User: The target is a type II toxin-antitoxin system HicA family toxin from Pleosporales.

Target sequence: MKVNKRSYGTLRAMFPNTPEERRKEVDWDVFVAALGEAGFAARSGGGSMVSFKERAGTGTIIFHKPHPTPKIDPIMLQSMGKRMNKWFRWHRGVFAVVEKGDLD

Starting minibinder sequence: GIRKAIRELKKLEKEAKKAKNAKEYRKVAKKAKKVLLELKKEGKFKKHYSRVINYIISYFDDLDQFENANMVVQAIEDTIDTLELLLARMQ

Structure prediction before any mutation:
């Protein structure tokens, strides 16, 4: 999956390998944008539960918007990664940055 | 503690896989919330881990968002995964 550099960092932190990644707190809106770039469109019913629907398939996954502060704890981000692995076979190796020349 | 909660949640996961209708799988989700509430009452978790436990408890507050048994199964599996991560961090 090709994504922009910010989304790449967010998505790789769901499968952390470094101390920096393991302490990465991610804003909810940044996470939603990253999943959107990775092919999962958010559909909110107005509550704290947000449904993410696969654009190129039939899969749906629900993640809970954190409260009172809309920041995802690094432990929860890693747990979200485990769910994406189980349901959609995501792992840190499936992501690539859109060509470097295009971003630099 | 956490080990007991994980064992109970694994039993509930099996129960959810057998559920035939919304009443059945949402009842399993409600039981999962109870397991986590008991864990929170029994545990002496530091502030960070207590916040994580509160977050996974809240996943089961809105039972109507569970539209099929697989969603409950996956929520319980995510809960087990989170508890295993907490257990590893507490070492």
């Amino acid at each position: 999956m090709k994504v922009n550099k910010r989304s790449y960092g967010t998505l790789r932190a769901m499968f952390p390998n470094t101390p920096e990644e393991r302490r990465k707190e991610v804003d909810w809106d940044v996470f939603v944008a990253a999943l959107g770039e990775a092919g999962f469109a958010a559909r909110s019913g107005g509550g704290s539960m947000v449904s993410f629907k696969e654009r190129a398939g039939t899969g749906t996954i629900i993640f809970h918007k954190p409260h009172p502060t809309p920041k995802i704890d690094p432990i929860m981000l890693q747990s979200m990664g485990k769910r994406m692995n189980k349901w959609f076979r995501w792992h840190r190796g499936v992501f690539a940055v859109v060509e470097k020349g295009d971003l630099d | 503690g956490i080990r007991k909660a994980i064992r109970e949640l694994k039993k509930l996961e099996k129960e959810a896989k057998k559920a035939k209708n919304a009443k059945e799988y949402r009842k399993v989700a409600k039981k999962a919330k109870k397991v986590l509430l008991e864990l929170k009452k029994e545990g002496k978790f530091k502030k960070h881990y207590s916040r994580v436990i509160n977050y996974i408890i809240s996943y089961f507050d809105d039972l109507d968002q569970f539209e099929n048994a697989n969603m409950v199964v996956q929520a319980i599996e995510d809960t087990i995964d989170t508890l295993e991560l907490l257990l590893a961090r507490m070492q």

All structures and binding outcomes here are computed, not measured.

If you try V52S in the binder, what outcome for binding do you anticipate?

Advisor: A large predicted decline. V52, on binder helix 3, rests against target I75. Serine trades that contact for a hydrogen bond to target D73. Binder R51 gains a salt bridge to target E25, but binder H48 loses its bond to D73 and its contact with I75, and binder I56 leaves target M76. A nonpolar side chain here probably helps seat the helix. The starting design remains the parent sequence, the best so far, on which new mutations are made.

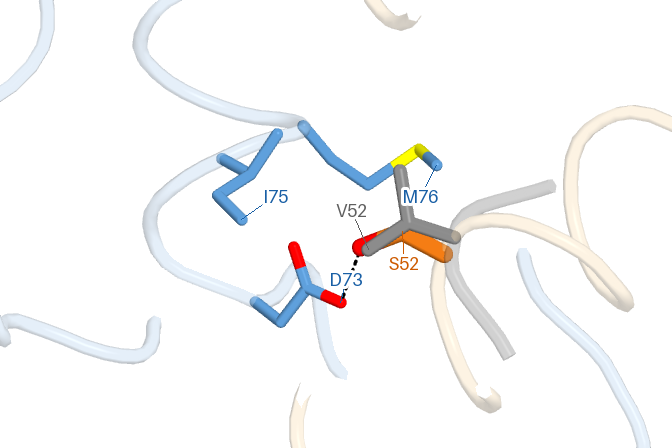
Binder mutation V52S, with the old side chain in gray, the new one in orange, and target D73, I75 and M76 in blue. These views use one predicted model apiece and draw its polar contacts as dashes; a bond that most other predictions lack is treated as absent in the text.

User: What is your verdict on H48L, Y59W and Q65Y together: a help, a hindrance, or neither?

Advisor: A major hindrance, by prediction. Leucine cannot make H48's hydrogen bond to target D73, and both it and binder L85 lose their packing against target I75. Binder W59 still meets target H64, while Y65, in a binder loop, adds target I62 to its contact with M49. The losses may outweigh that gain, but no single mutation can be blamed.

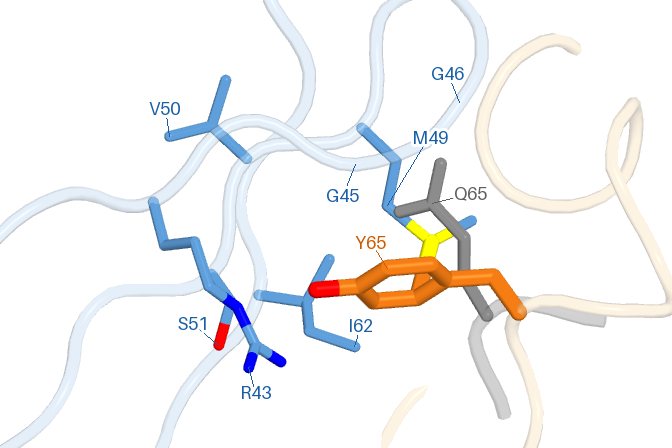
Binder mutation Q65Y, with target residues including G46, M49 and I62.

User: Assume E77D, D78N and L85W are introduced. Is binding predicted to drop?

Advisor: Yes, it is predicted to drop. All three lie on binder helix 4. D77 gains salt bridges to target R83 and K86, but N78 loses the hydrogen bonds to target S79, and W85 loses contact with that serine too. The new charge pairs apparently cannot make up for a poorer fit around S79.

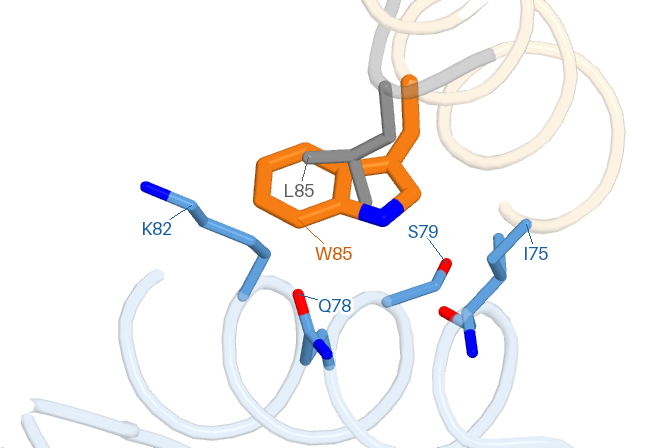
Binder mutation L85W beside target I75, Q78, S79 and K82.

User: Tighter or looser binding after I56T, N70I and L85Y?

Advisor: Much looser, as modelled. The smaller, more polar T56 gives up target M76, and binder position 70 has no lasting contact before or after. Y85 keeps target Q78, S79 and K82 but loses I75, as do binder H48 and L86. Poorer coverage of the target's nonpolar I75 and M76 is a plausible cause.

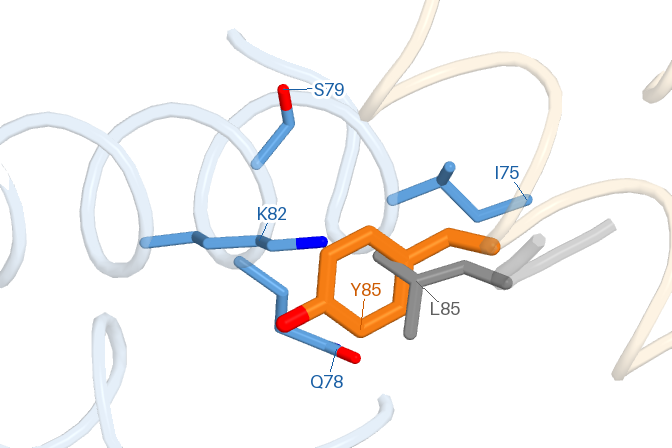
Binder mutation L85Y among target I75, Q78, S79 and K82.

User: Is the S58P design an upgrade or a downgrade?

Advisor: A predicted downgrade. S58, on binder helix 3, only grazes target H64 and H67. Proline grazes H64 alone, and binder D81 slips away from target K82. Because proline lacks the backbone hydrogen that holds a helix together, distortion may matter more than these small contact changes.

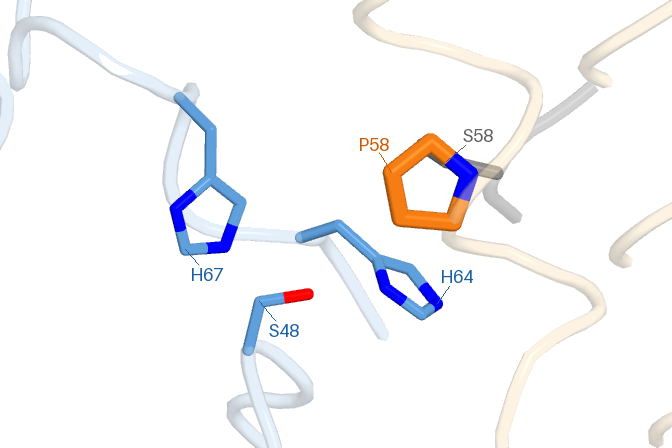
Binder mutation S58P near target S48, H64 and H67.

User: What outcome do you anticipate from L85Y alone?

Advisor: A steep predicted decline. Here tyrosine retains target I75 and hydrogen-bonds to Q78, but loses leucine's contact with S79. Binder D78 also loses a hydrogen bond to S79, and binder D81 leaves target K82. Despite added packing from helix 3, the ring may be too bulky for helix 4 to lie well.

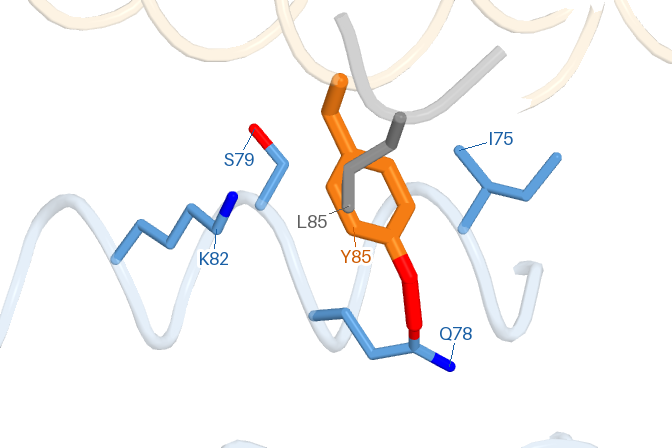
The single binder mutation L85Y, with target I75, Q78, S79 and K82.

User: Is Q74H a help, a hindrance, or neither?

Advisor: A hindrance in the predictions. Q74, on binder helix 4, brushes target R83, whereas histidine settles against target W87. That looks like a gain, so the contacts do not explain the result.

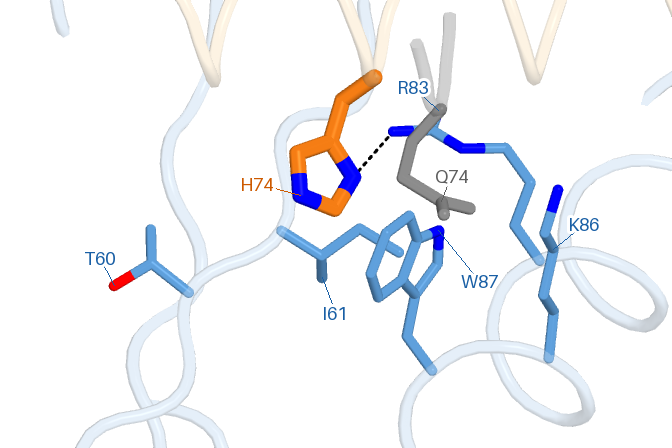
Binder mutation Q74H, with target residues including T60, R83 and W87.

User: Suppose I56V, E77F and L85A go in together. Is binding predicted to drop?

Advisor: Yes, it is predicted to drop sharply. The binder cannot be placed reliably on the target, so its new contacts are unknown. In the parent sequence, I56 covers target M76, L85 spans target I75, Q78, S79 and K82, and E77 just reaches target K86. Trimming two nonpolar side chains and removing a charge could each contribute.

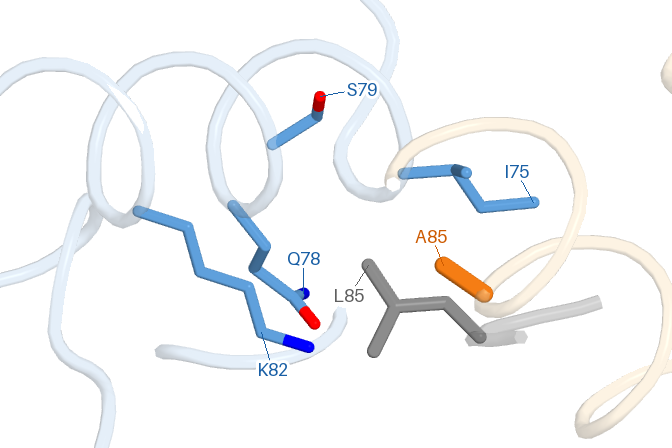
Binder mutation L85A, with target I75, Q78, S79 and K82.

User: Tighter or looser after D62H?

Advisor: Neither, really; predicted binding is about level. D62 sits in a binder loop with no persistent target contact, and histidine only skims target M49. The position seems too peripheral for this swap to matter, and the mutation is not kept.

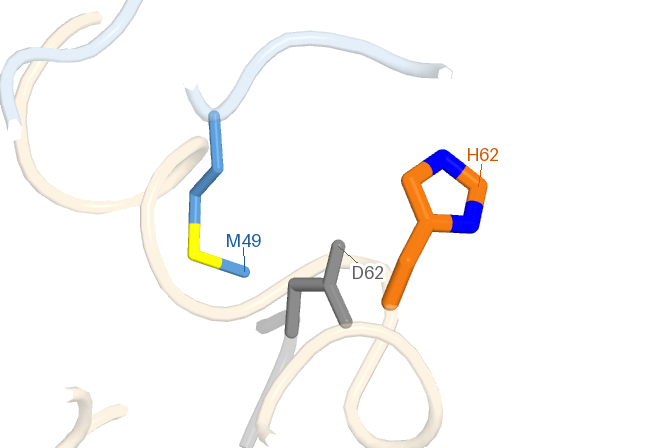
Binder mutation D62H near target M49.

User: For binding, is L86F an upgrade or a downgrade?

Advisor: A large computed downgrade. On binder helix 4, leucine and phenylalanine both lean on target I75, and binder V52 even gains contacts with target D73 and M76. The contacts do not account for the drop, though the rigid ring may fit less comfortably.

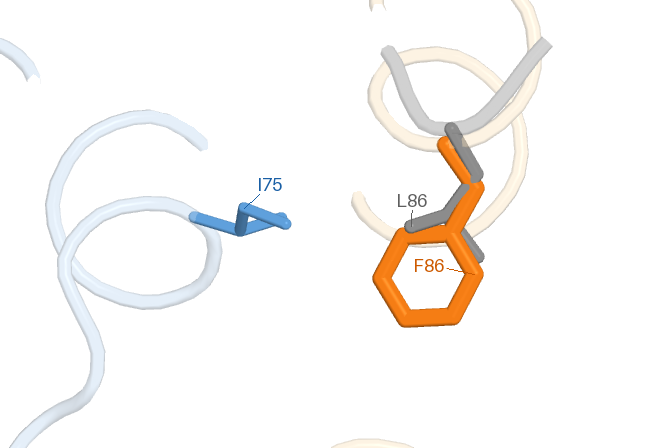
Binder mutation L86F beside target I75.

User: If you try Y55L, what do you expect?

Advisor: A predicted improvement, and this design becomes the parent sequence. Y55, on binder helix 3, hydrogen-bonds to the backbone of target H64 and lies against H64, P66 and M76. Leucine makes only glancing contact with target H67, D73 and M76. Those losses do not explain a gain; perhaps the smaller side chain lets the rest of the binder settle better.

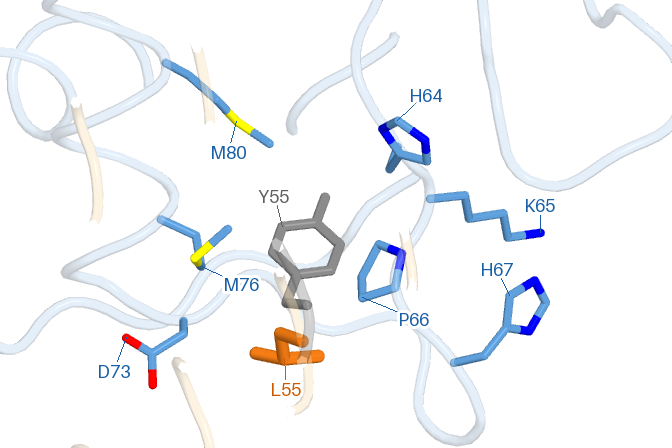
Binder mutation Y55L, with target residues including H64, P66, H67, D73 and M76.

User: What is your verdict on adding E77F to that parent sequence?

Advisor: A serious predicted hindrance. In this parent sequence, binder E77 forms salt bridges with target R83 and K86 and a hydrogen bond with W87. Phenylalanine rests on R83 and K86 but can make none of those bonds. Binder E84 also loses its salt bridge to target K82. Despite new contacts from binder S58 and Q65, this basic patch seems to need an acidic partner.

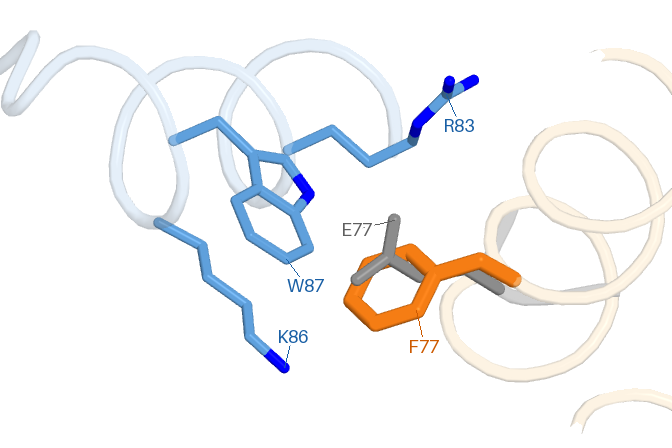
Binder mutation E77F facing target R83, K86 and W87.

User: Assume R51E, L85F and R89M are introduced. Is binding expected to fall?

Advisor: Yes, it is expected to fall a long way. Binder position 51 has no stable contact either way. F85 keeps target Q78 but loses S79 and K82, and M89 gives up arginine's contact with target I75. Binder E77 also loses its salt bridge to target R83. An aromatic residue at 85 is again suspect, though its effect is not isolated here.

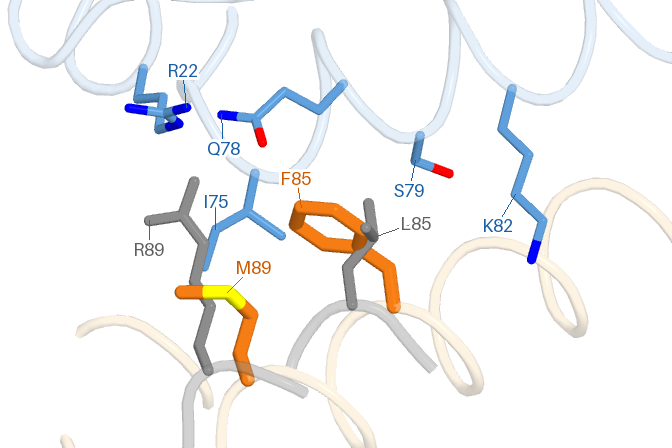
Binder mutations L85F and R89M, with target R22, I75, Q78, S79 and K82.

User: Tighter or looser binding after F66L?

Advisor: Neither, as modelled. F66, in the binder loop, lies against target M49, while leucine scarcely reaches it, and binder Q65 loses that methionine too. These loop contacts appear to contribute little. The parent sequence keeps F66.

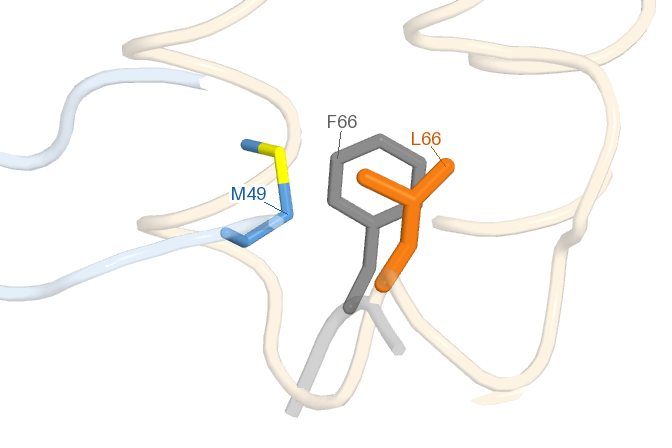
Binder mutation F66L next to target M49.

User: Is the D78E design an upgrade or a downgrade?

Advisor: A predicted upgrade, and D78E joins Y55L in the parent sequence. On binder helix 4, D78 already hydrogen-bonds to target S79 and forms a salt bridge with R83. Glutamate keeps both, adds a backbone hydrogen bond with S79, and nestles against target M76, S79 and M80. Its extra methylene probably improves packing while preserving the charge.

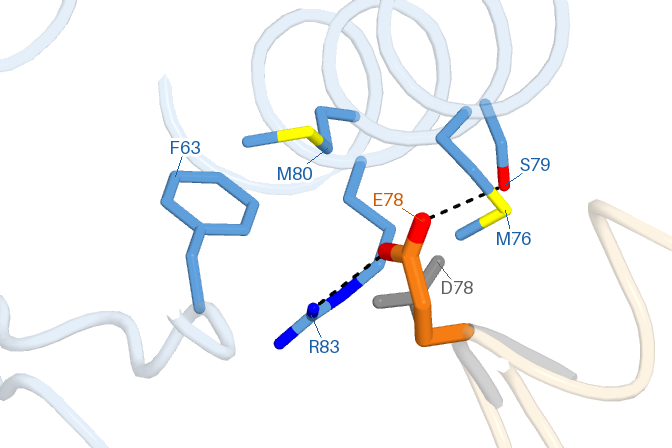
Binder mutation D78E among target F63, M76, S79, M80 and R83.

User: What outcome do you anticipate from adding M71E, D81A and L86I?

Advisor: An improvement in predicted binding, so all three enter the parent sequence. They lie on binder helix 4. E71 keeps methionine's contacts with target M49 and I62, A81 meets target R83 where aspartate meets K82, and I86 eases away from target I75. Binder Q74 gains a hydrogen bond to the backbone of target T60, while binder E77 and E78 lose some packing. The helix may shift favorably, but no one mutation can take the credit.

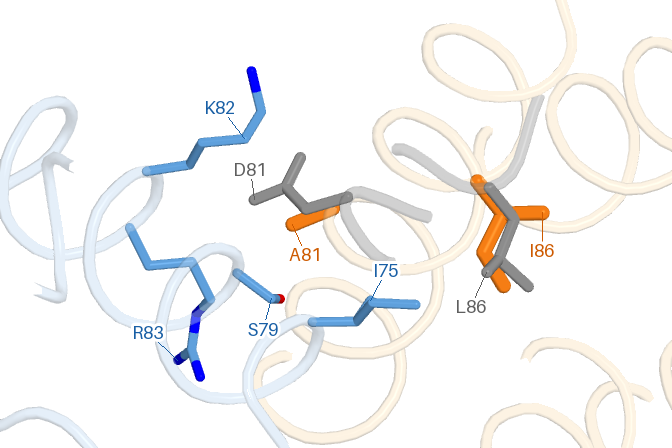
Binder mutations D81A and L86I, with target I75, S79, K82 and R83.

User: Does Q65N help, hinder, or neither?

Advisor: Neither, really, by prediction. Q65, in the binder loop, touches target G46 and M49, and the shorter asparagine keeps only G46. That M49 contact again seems dispensable, and the parent sequence stays as it is.

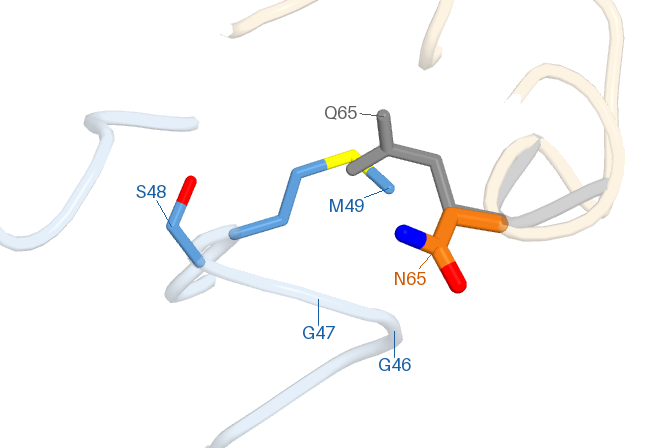
Binder mutation Q65N near target G46, G47, S48 and M49.

User: Which design is best overall, and what does this target want from a binder?

Advisor: The best design carries Y55L, M71E, D78E, D81A and L86I. It is predicted to bind far better than the start, with a confidently modelled interface.

Final sequence: GIRKAIRELKKLEKEAKKAKNAKEYRKVAKKAKKVLLELKKEGKFKKHYSRVINLIISYFDDLDQFENANEVVQAIEETIATLELILARMQ

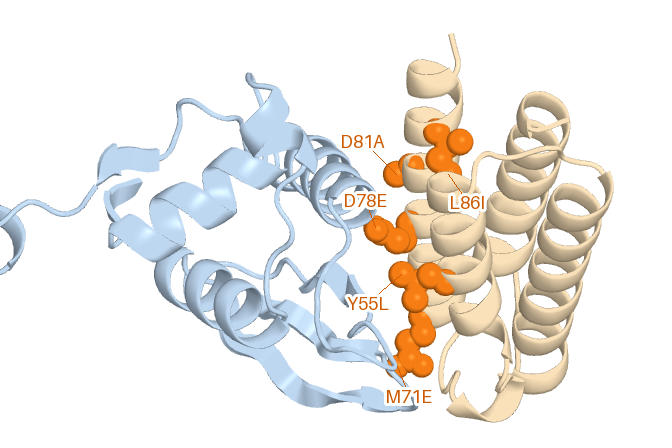
The final complex, with the target in pale blue, the binder in pale orange, and side chains that differ from the start as orange spheres.

The predictions favor nonpolar cover for target I75 and M76, supplied by Y49, V52, L55, I56 and Y59 on binder helix 3, with H48 hydrogen-bonding to target D73. Leucine does better than tyrosine at 55.

On binder helix 4, they favor glutamates at 77 and 78, facing the target's S79, R83 and W87, supported by hydrogen bonds from binder Q74 and T82. Position 85 is best left as leucine, against target Q78, S79 and K82, since every design that replaces it fares worse. Binder loop positions 62, 65 and 66 tolerate the single mutations tried.

The predictions argue against serine at binder position 52, proline at 58, histidine at 74, and aromatic rings at 77, 85 or 86, even when such changes add contacts.